The target is the Hpt domain protein from Micrococcaceae.

Target sequence: MRATTAPLHTLVSTCPGGNSPSTGAHGSSSRPLLDPAVLDKLRADLDDYEEVWRVFVRNFIAALPLKTDRLRLAMTTGDLTGAIDALLSIKTASQQVGAERLAALAGDLELAVREATRDRDPSGVLPWLAAEHLPRILQRAGQTCYILESHLKKTP

Starting binder: MTFKEEFDYKADALREYKRNGGSSEKSREEIKKLLTDLLDLAQDEGSTDAFREVLKVVKEIKQ

Modelled complex:
């Protein structure tokens, strides 16, 4: 009789070193890590206000570790409302900069959280969902920041 | 001030700068500040609709 339950550790990284491209990603989401057309359109829409574009992208990069840490904390403590709010924040912010893979991962986890907590206590399931999903979200967040920083360096 | 109140106030301010023909350096700096604030407000709220509204206002002031 084995009733071993391993409590989930908090995931450690706020913005992991994203020097490695995604592996195995083509089969799961089909979404790109970054859709450069989104950033190009945003930059064009802000035409005369280039500095606004740069500050917006810079603020996203700076905020992303805080957003993912809030998500990690909410999930590891069973805070359902906090987890949903953090996921929606990550998803919408990622979409606004064209980080389509990160946005998709946040959406997938949001759906999994809502489904898993429909009939169950959040404190019983959210830590397990965090262990399953957060490592990939953190990896993509780091990769996204790395690529976005390279776009900030491509000035005309 | 609620998100909607602050957002609407700043969006209206942005439209007023454009309506008053503000191409001056002072107006341009105020427009940059308002745009930055509005984009950050929309992102912090997680409001796709608010984000789209900011870009719509930018298009209006570029005419």
């Amino acid at each position: 009789m084995r009733a071993t339950t391993a409590p989930l550790h908090t995931l450690v990284s706020t913005c992991p070193g994203g020097n490695s491209p995604s592996t195995g990603a083509h089969g799961s989401s089909s979404r790109p890590l970054l859709d450069p057309a989104v950033l190009d359109k945003l930059r064009a829409d802000l035409d005369d206000y280039e500095e606004v574009w740069r500050v917006f992208v810079r603020n996203f990069i700076a905020a992303l570790p805080l957003k993912t840490d809030r998500l990690r904390l909410a999930m590891t403590t069973g805070d359902l409302t906090g987890a949903i709010d953090a996921l929606l924040s990550i998803k919408t912010a990622s979409q606004q900069v064209g980080a389509e893979r990160l946005a998709a991962l946040a959406g997938d986890l949001e759906l999994a959280v809502r489904e898993a907590t429909r009939d169950r206590d959040p404190s019983g399931v959210l830590p397990w969902l965090a262990a399953e999903h957060l490592p990939r979200i953190l990896q993509r967040a780091g990769q996204t920041c790395y690529i976005l920083e390279s776009h900030l360096k491509k000035t005309p | 001030m609620t998100f909607k109140e602050e957002f609407d106030y700043k969006a209206d301010a942005l439209r007023e700068y454009k309506r008053n023909g503000g191409s001056s350096e002072k107006s341009r700096e105020e427009i940059k500040k308002l745009l930055t604030d509005l984009l950050d407000l929309a992102q912090d709220e997680g409001s796709t609709d608010a984000f789209r509204e900011v870009l719509k206002v930018v298009k209006e002031i570029k005419q």

Every structure and binding outcome described here was predicted by computation, and nothing was measured.

The first round swapped L to K at position 39 and Q to F at position 43, both in the binder's second helix. L39 had rested against target F56, while Q43 had met target F56 and A93 and hydrogen-bonded to Q96. The modelled interface deteriorated sharply, leaving no reliable placement of the binder. A charge beside the aromatic F56 was a plausible cause, though this round could not separate the swaps.

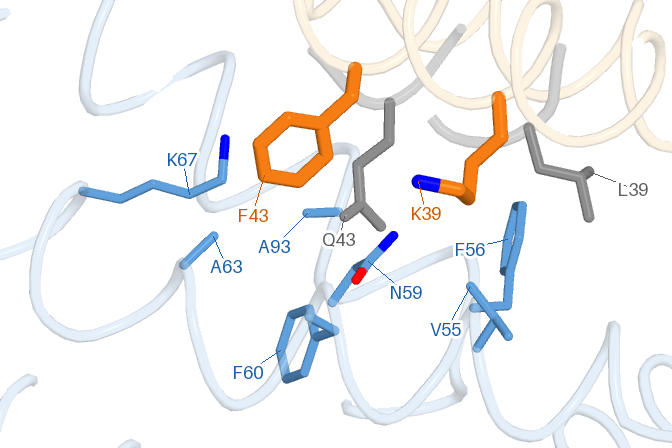
Binder L to K at 39 and Q to F at 43 near target F56, F60 and A93, with old side chains gray, new ones orange and target residues blue. Throughout, dashed lines are the polar contacts of just the one model drawn; the discussion ignores those that don't recur across predictions.

Round two paired Q to F at position 43 with L to M at position 55, where the third helix had touched target L42. The pair was expected to hurt. F43 reached target F60, A63, K67 and A93 instead of F56 and Q96. M55 added target D45, but binder F51 lost L42. Either swap could have disturbed the fit.

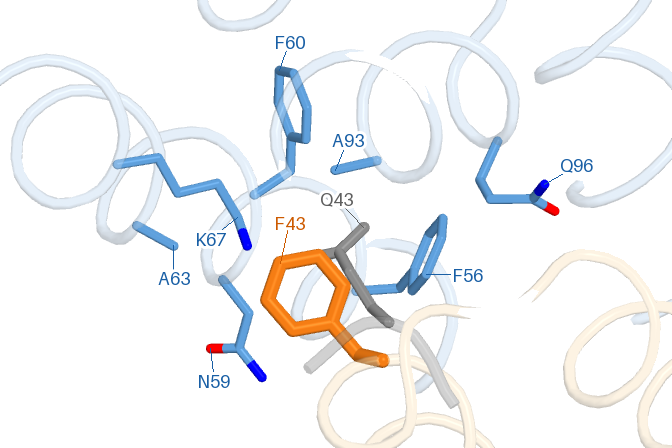
Binder Q to F at 43, with target F56, F60, A93 and Q96.

Binder L55, the neighbour of target L42, was then changed alone: L to E at position 55. This was expected to reduce affinity. E55 formed a salt bridge with target K41 but sat near the similarly charged D45, and neither it nor binder F51 held L42. The ion pair apparently could not repay the lost hydrophobic contact.

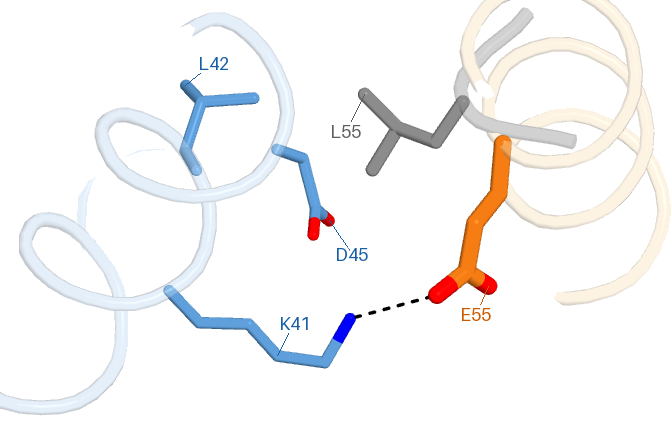
Binder L to E at 55, with target K41, L42 and D45.

Round four tried L to R at position 39, replacing the leucine against target F56. The swap was expected to hurt severely, and no dependable complex emerged. With lysine also present in the first round, this suggested that the surface around F56 accommodates a long, charged side chain poorly.

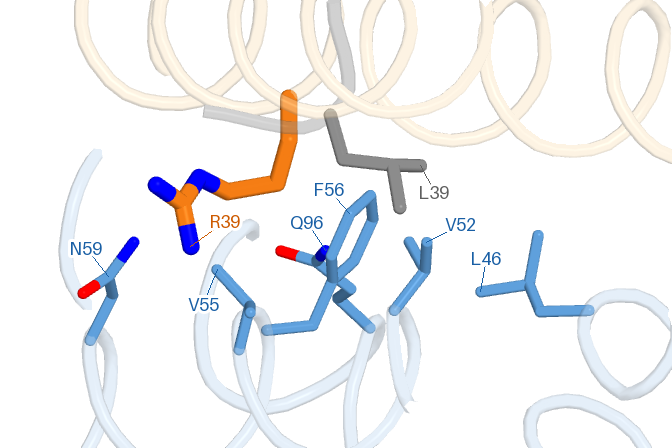
Binder L to R at 39, with target V52, V55 and F56.

Next came L to M at position 35, where the second helix lay against target Y49 and V52. The modelled interface deteriorated. M35 kept both partners, while elsewhere binder F51 lost target L42 and binder G46 gained a backbone hydrogen bond to target T92. The contacts gave no clear explanation, though branched leucine may fit more snugly than flexible methionine.

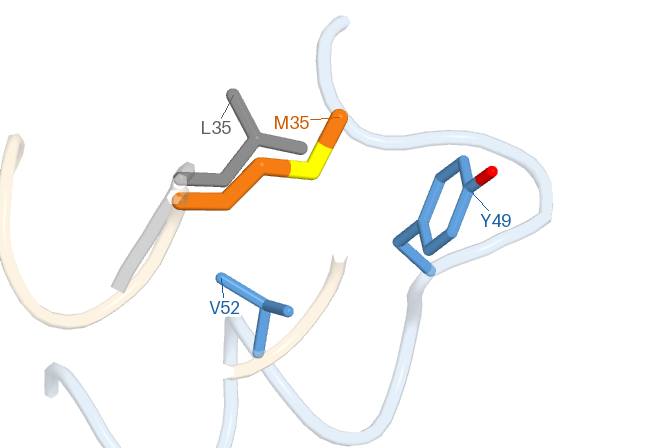
Binder L to M at 35, with target Y49 and V52.

In round six the swap was T to M at position 48, a third-helix residue that had only grazed target T92. It was expected to enhance affinity and became the baseline. M48 lay along target T92, Q95 and Q96, probably covering surface that threonine was too short to reach. Target Q96 now hydrogen-bonded to the backbone of binder A42 rather than to Q43, which gained target F60.

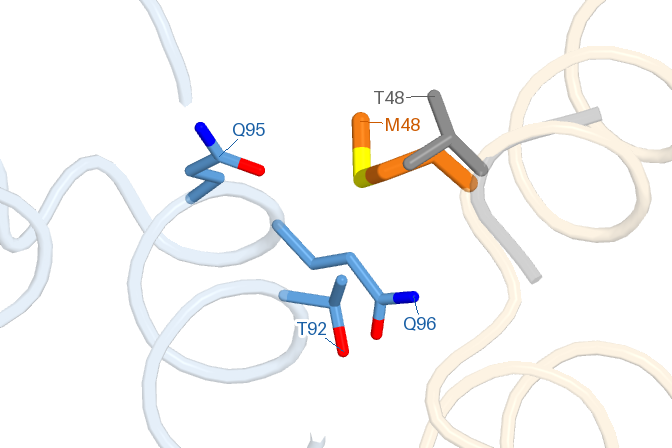
Binder T to M at 48, with target T92, Q95 and Q96.

On this baseline, binder T36 in the second helix only brushed target V52 and V55. Swapping T to D at position 36 was expected to reduce affinity greatly. D36 sat against V55, where a short, charged side chain would probably give up water without finding a polar partner.

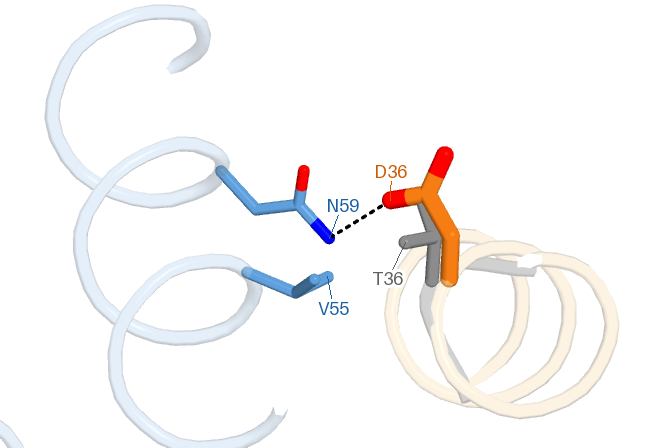
Binder T to D at 36, with target V55 and N59 and the old binder laid onto the new pose.

Round eight revisited that light contact with T to V at position 36. The modelled interface deteriorated here too, though less steeply. V36 pressed against target V52 and V55, while the bond from binder A42 to target Q96 disappeared. Closer nonpolar contact was evidently not enough, perhaps because the binder shifted.

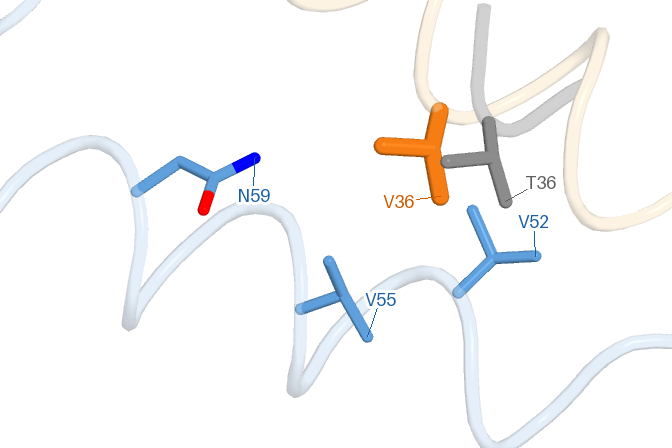
Binder T to V at 36, with target V52, V55 and N59.

Round nine combined R to W at position 28 with K to N at position 59. Binder R28, in the second helix, had skimmed target Y49, and K59, in the third, had sat near the positive target K41. Together the swaps were expected to hurt. W28 leaned on target D48 and Y49, and N59 lightly met D45. These contacts did not account for the loss.

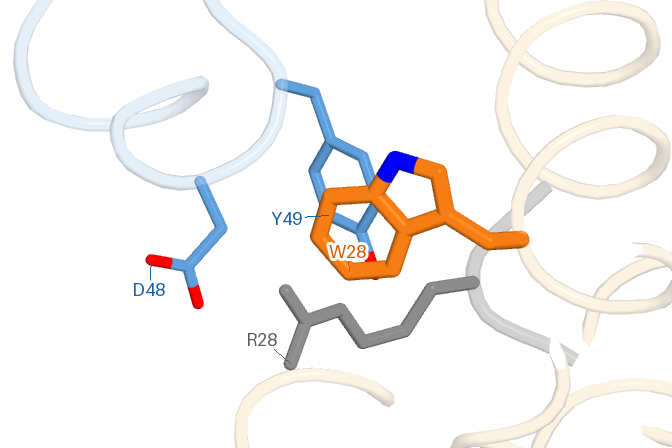
Binder R to W at 28, with target D48 and Y49.

The same residues, beside target Y49 and K41, were next swapped R to K at position 28 and K to A at position 59. Predicted affinity was essentially unchanged, and the baseline stayed. K28 brushed target D48 and Y49, while A59 had no lasting partner. The like-charge pairing with K41 may therefore have cost little.

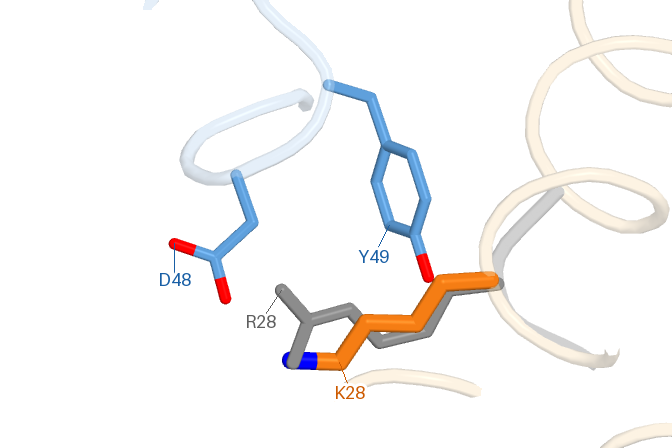
Binder R to K at 28, with target D48 and Y49.

Round eleven returned to the leucine against target F56, with L to P at position 39. The modelled interface deteriorated drastically, and the binder could not be placed with any certainty. Proline lacks both leucine's reach and the backbone hydrogen a helix needs, so it probably compromised contact and helix alike.

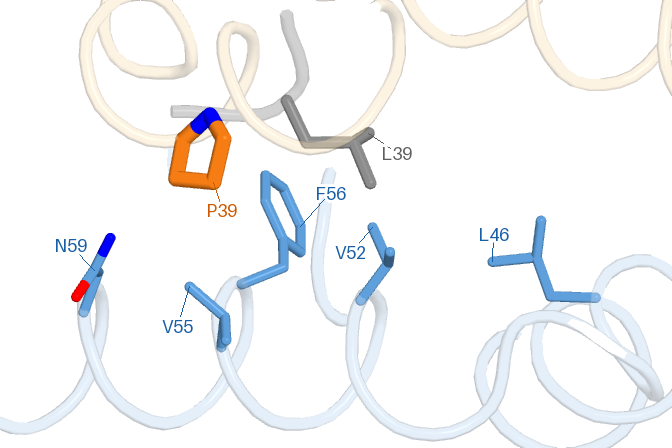
Binder L to P at 39, with target V52, V55 and F56.

The neighbouring binder D40 had hydrogen-bonded to target N59. Swapping D to Y at position 40 left the modelled interface about level and was not kept. Y40 made only glancing contact with N59, suggesting that the hydrogen bond contributed little.

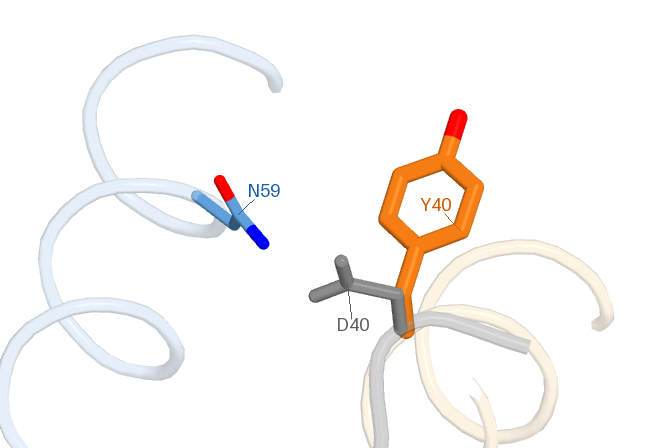
Binder D to Y at 40, with target N59.

Round thirteen tried Q to M at position 43. By then the glutamine lay against target F56 and F60 and hydrogen-bonded to the F60 backbone. The modelled interface improved, and this became the baseline. M43 kept both rings and added target A93. A flexible, nonpolar chain seemed to suit this hydrophobic patch, where the bulkier phenylalanine of round two had missed F56.

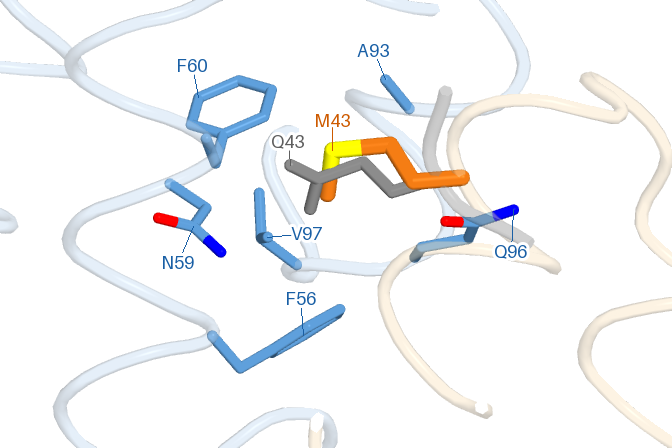
Binder Q to M at 43, with target F56, F60 and A93.

Next was K to F at position 32, where the second-helix lysine had stretched along target Y49 and V52. The swap was expected to reduce affinity. F32 met target E51, V52 and V55 but left Y49, as did binder R28, and binder M48 lost target Q95. Weaker coverage of Y49 was a plausible cause.

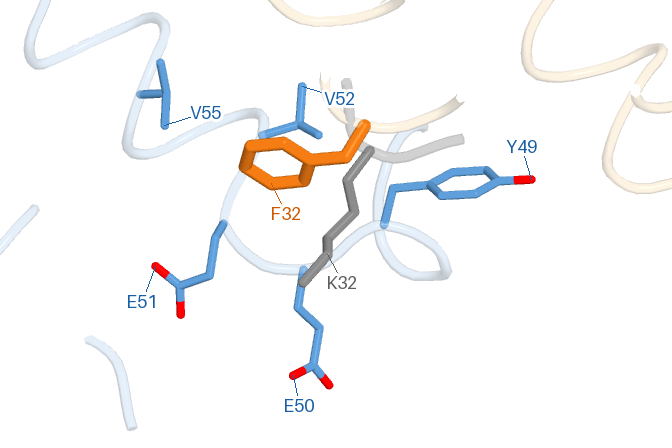
Binder K to F at 32, with target Y49, E51, V52 and V55.

Round fifteen made two third-helix swaps, V to M at position 58 and K to R at position 59. V58 had touched target D45 and L46, while K59 had lain against D45 and near K41. The pair was expected neither to help nor to hurt, and was dropped. M58 moved to target Y49, and R59 formed a salt bridge with D45 while staying near K41. Gains and losses may have cancelled.

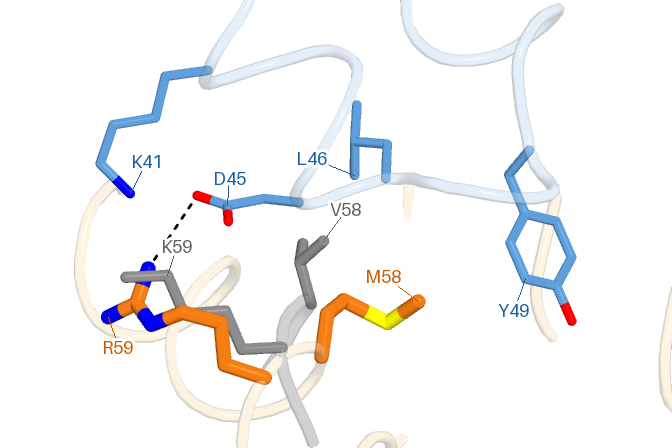
Binder V to M at 58 and K to R at 59, with target K41, D45, L46 and Y49.

Binder T36, still only grazing target V52 and V55, was then swapped T to M at position 36. Predicted affinity hardly moved, so threonine stayed. M36 spread over target E51, V52 and V55. As with valine, extra contact brought no benefit, although the more flexible chain was tolerated.

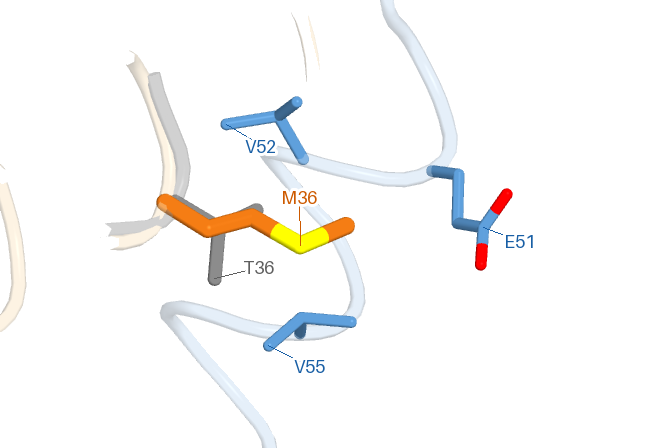
Binder T to M at 36, with target E51, V52 and V55.

Round seventeen swapped A to Q at position 42, a second-helix residue whose backbone had hydrogen-bonded to target Q96. This was expected to hurt. Q42 also bonded to Q96, but binder R28, M48 and V58 lost target Y49, Q95 and D45, respectively. The larger side chain may have nudged the binder out of position.

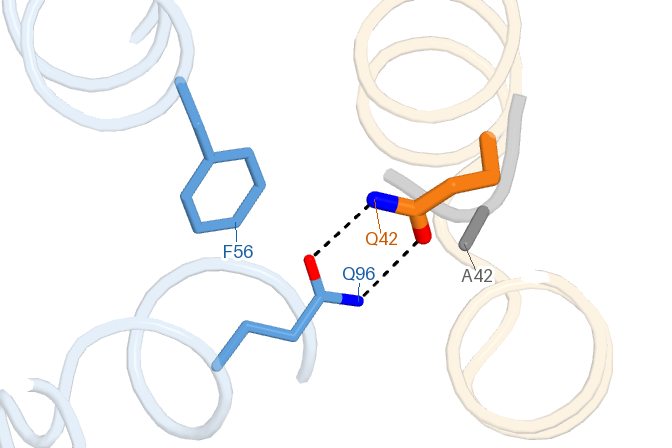
Binder A to Q at 42, with target F56 and Q96.

In the third helix, binder F51 had spanned target F56 and Q96. With F to L at position 51, the modelled interface deteriorated. L51 retained Q96 but not F56, and binder V58 lost target D45 and L46. The ring's size probably mattered both for reaching F56 and for seating the helix.

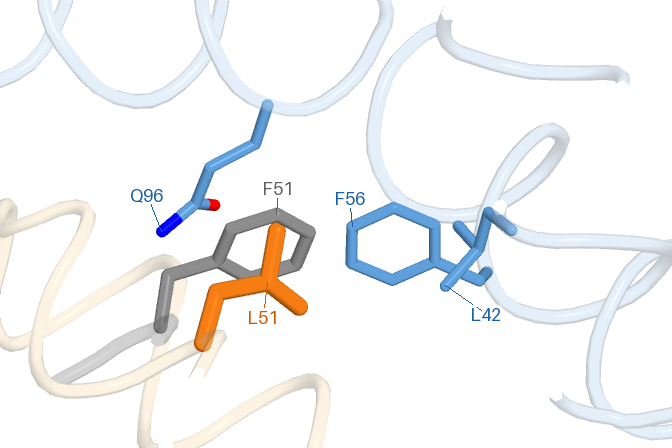
Binder F to L at 51, with target L42, F56 and Q96.

Round nineteen combined G to D at position 46 with I to L at position 61. G46, in the loop between the second and third helices, had made a backbone hydrogen bond to target T92, and I61, in the third helix, had skimmed target Y49. The pair was expected to enhance affinity and was kept. D46 met target L88 and S89 and hydrogen-bonded to S89, while L61 settled against Y49. Either gain could have outweighed the lost bonds to target T92 and Q96, and neither swap was tested alone.

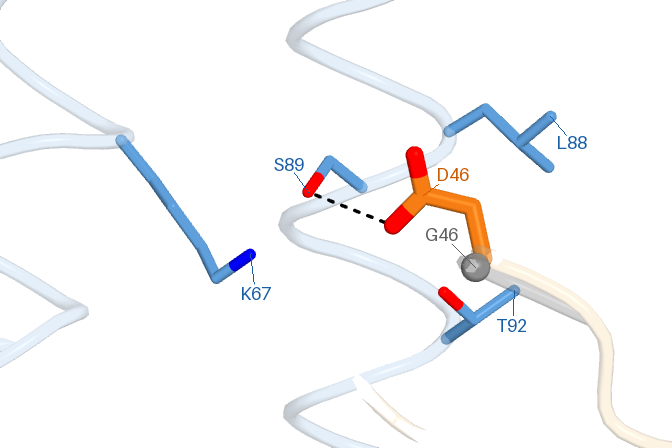
Binder G to D at 46, with target K67, L88, S89 and T92.

That design, carrying M43, D46, M48 and L61, was the best overall. Its interface was confidently predicted, and its expected affinity was far above that of the starting binder.

Final binder: MTFKEEFDYKADALREYKRNGGSSEKSREEIKKLLTDLLDLAMDEDSMDAFREVLKVVKELKQ

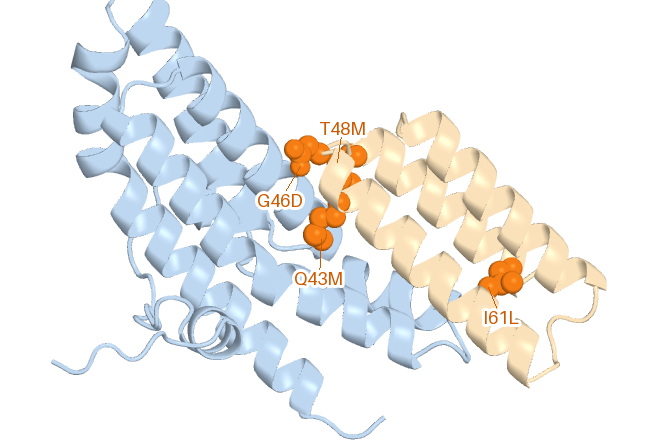
The whole final complex, with the target pale blue, the binder pale orange and side chains that differ from the start as orange spheres.

The predictions favor a hydrophobic centre around target F56, with leucine at binder position 39, an aromatic ring at 51 and methionine at 43, which also reaches target F60 and A93. On one side, they favor methionine at binder 48 along target Q95 and Q96. On the other, they favor covering target Y49 and V52 with binder L35 and the long chain of K32, and retaining binder L55, which began against target L42. Binder D46 at target S89 and L61 at target Y49 are supported only as a pair.

The predictions argue most strongly against charge or proline at binder 39 and aspartate at 36, and also against glutamate at 55 and glutamine in place of the small A42. Binder positions 40 and 59 appear more forgiving. An added salt bridge or extra contact was no guarantee of higher predicted affinity, and the favored designs extended their reach while keeping the hydrophobic centre intact.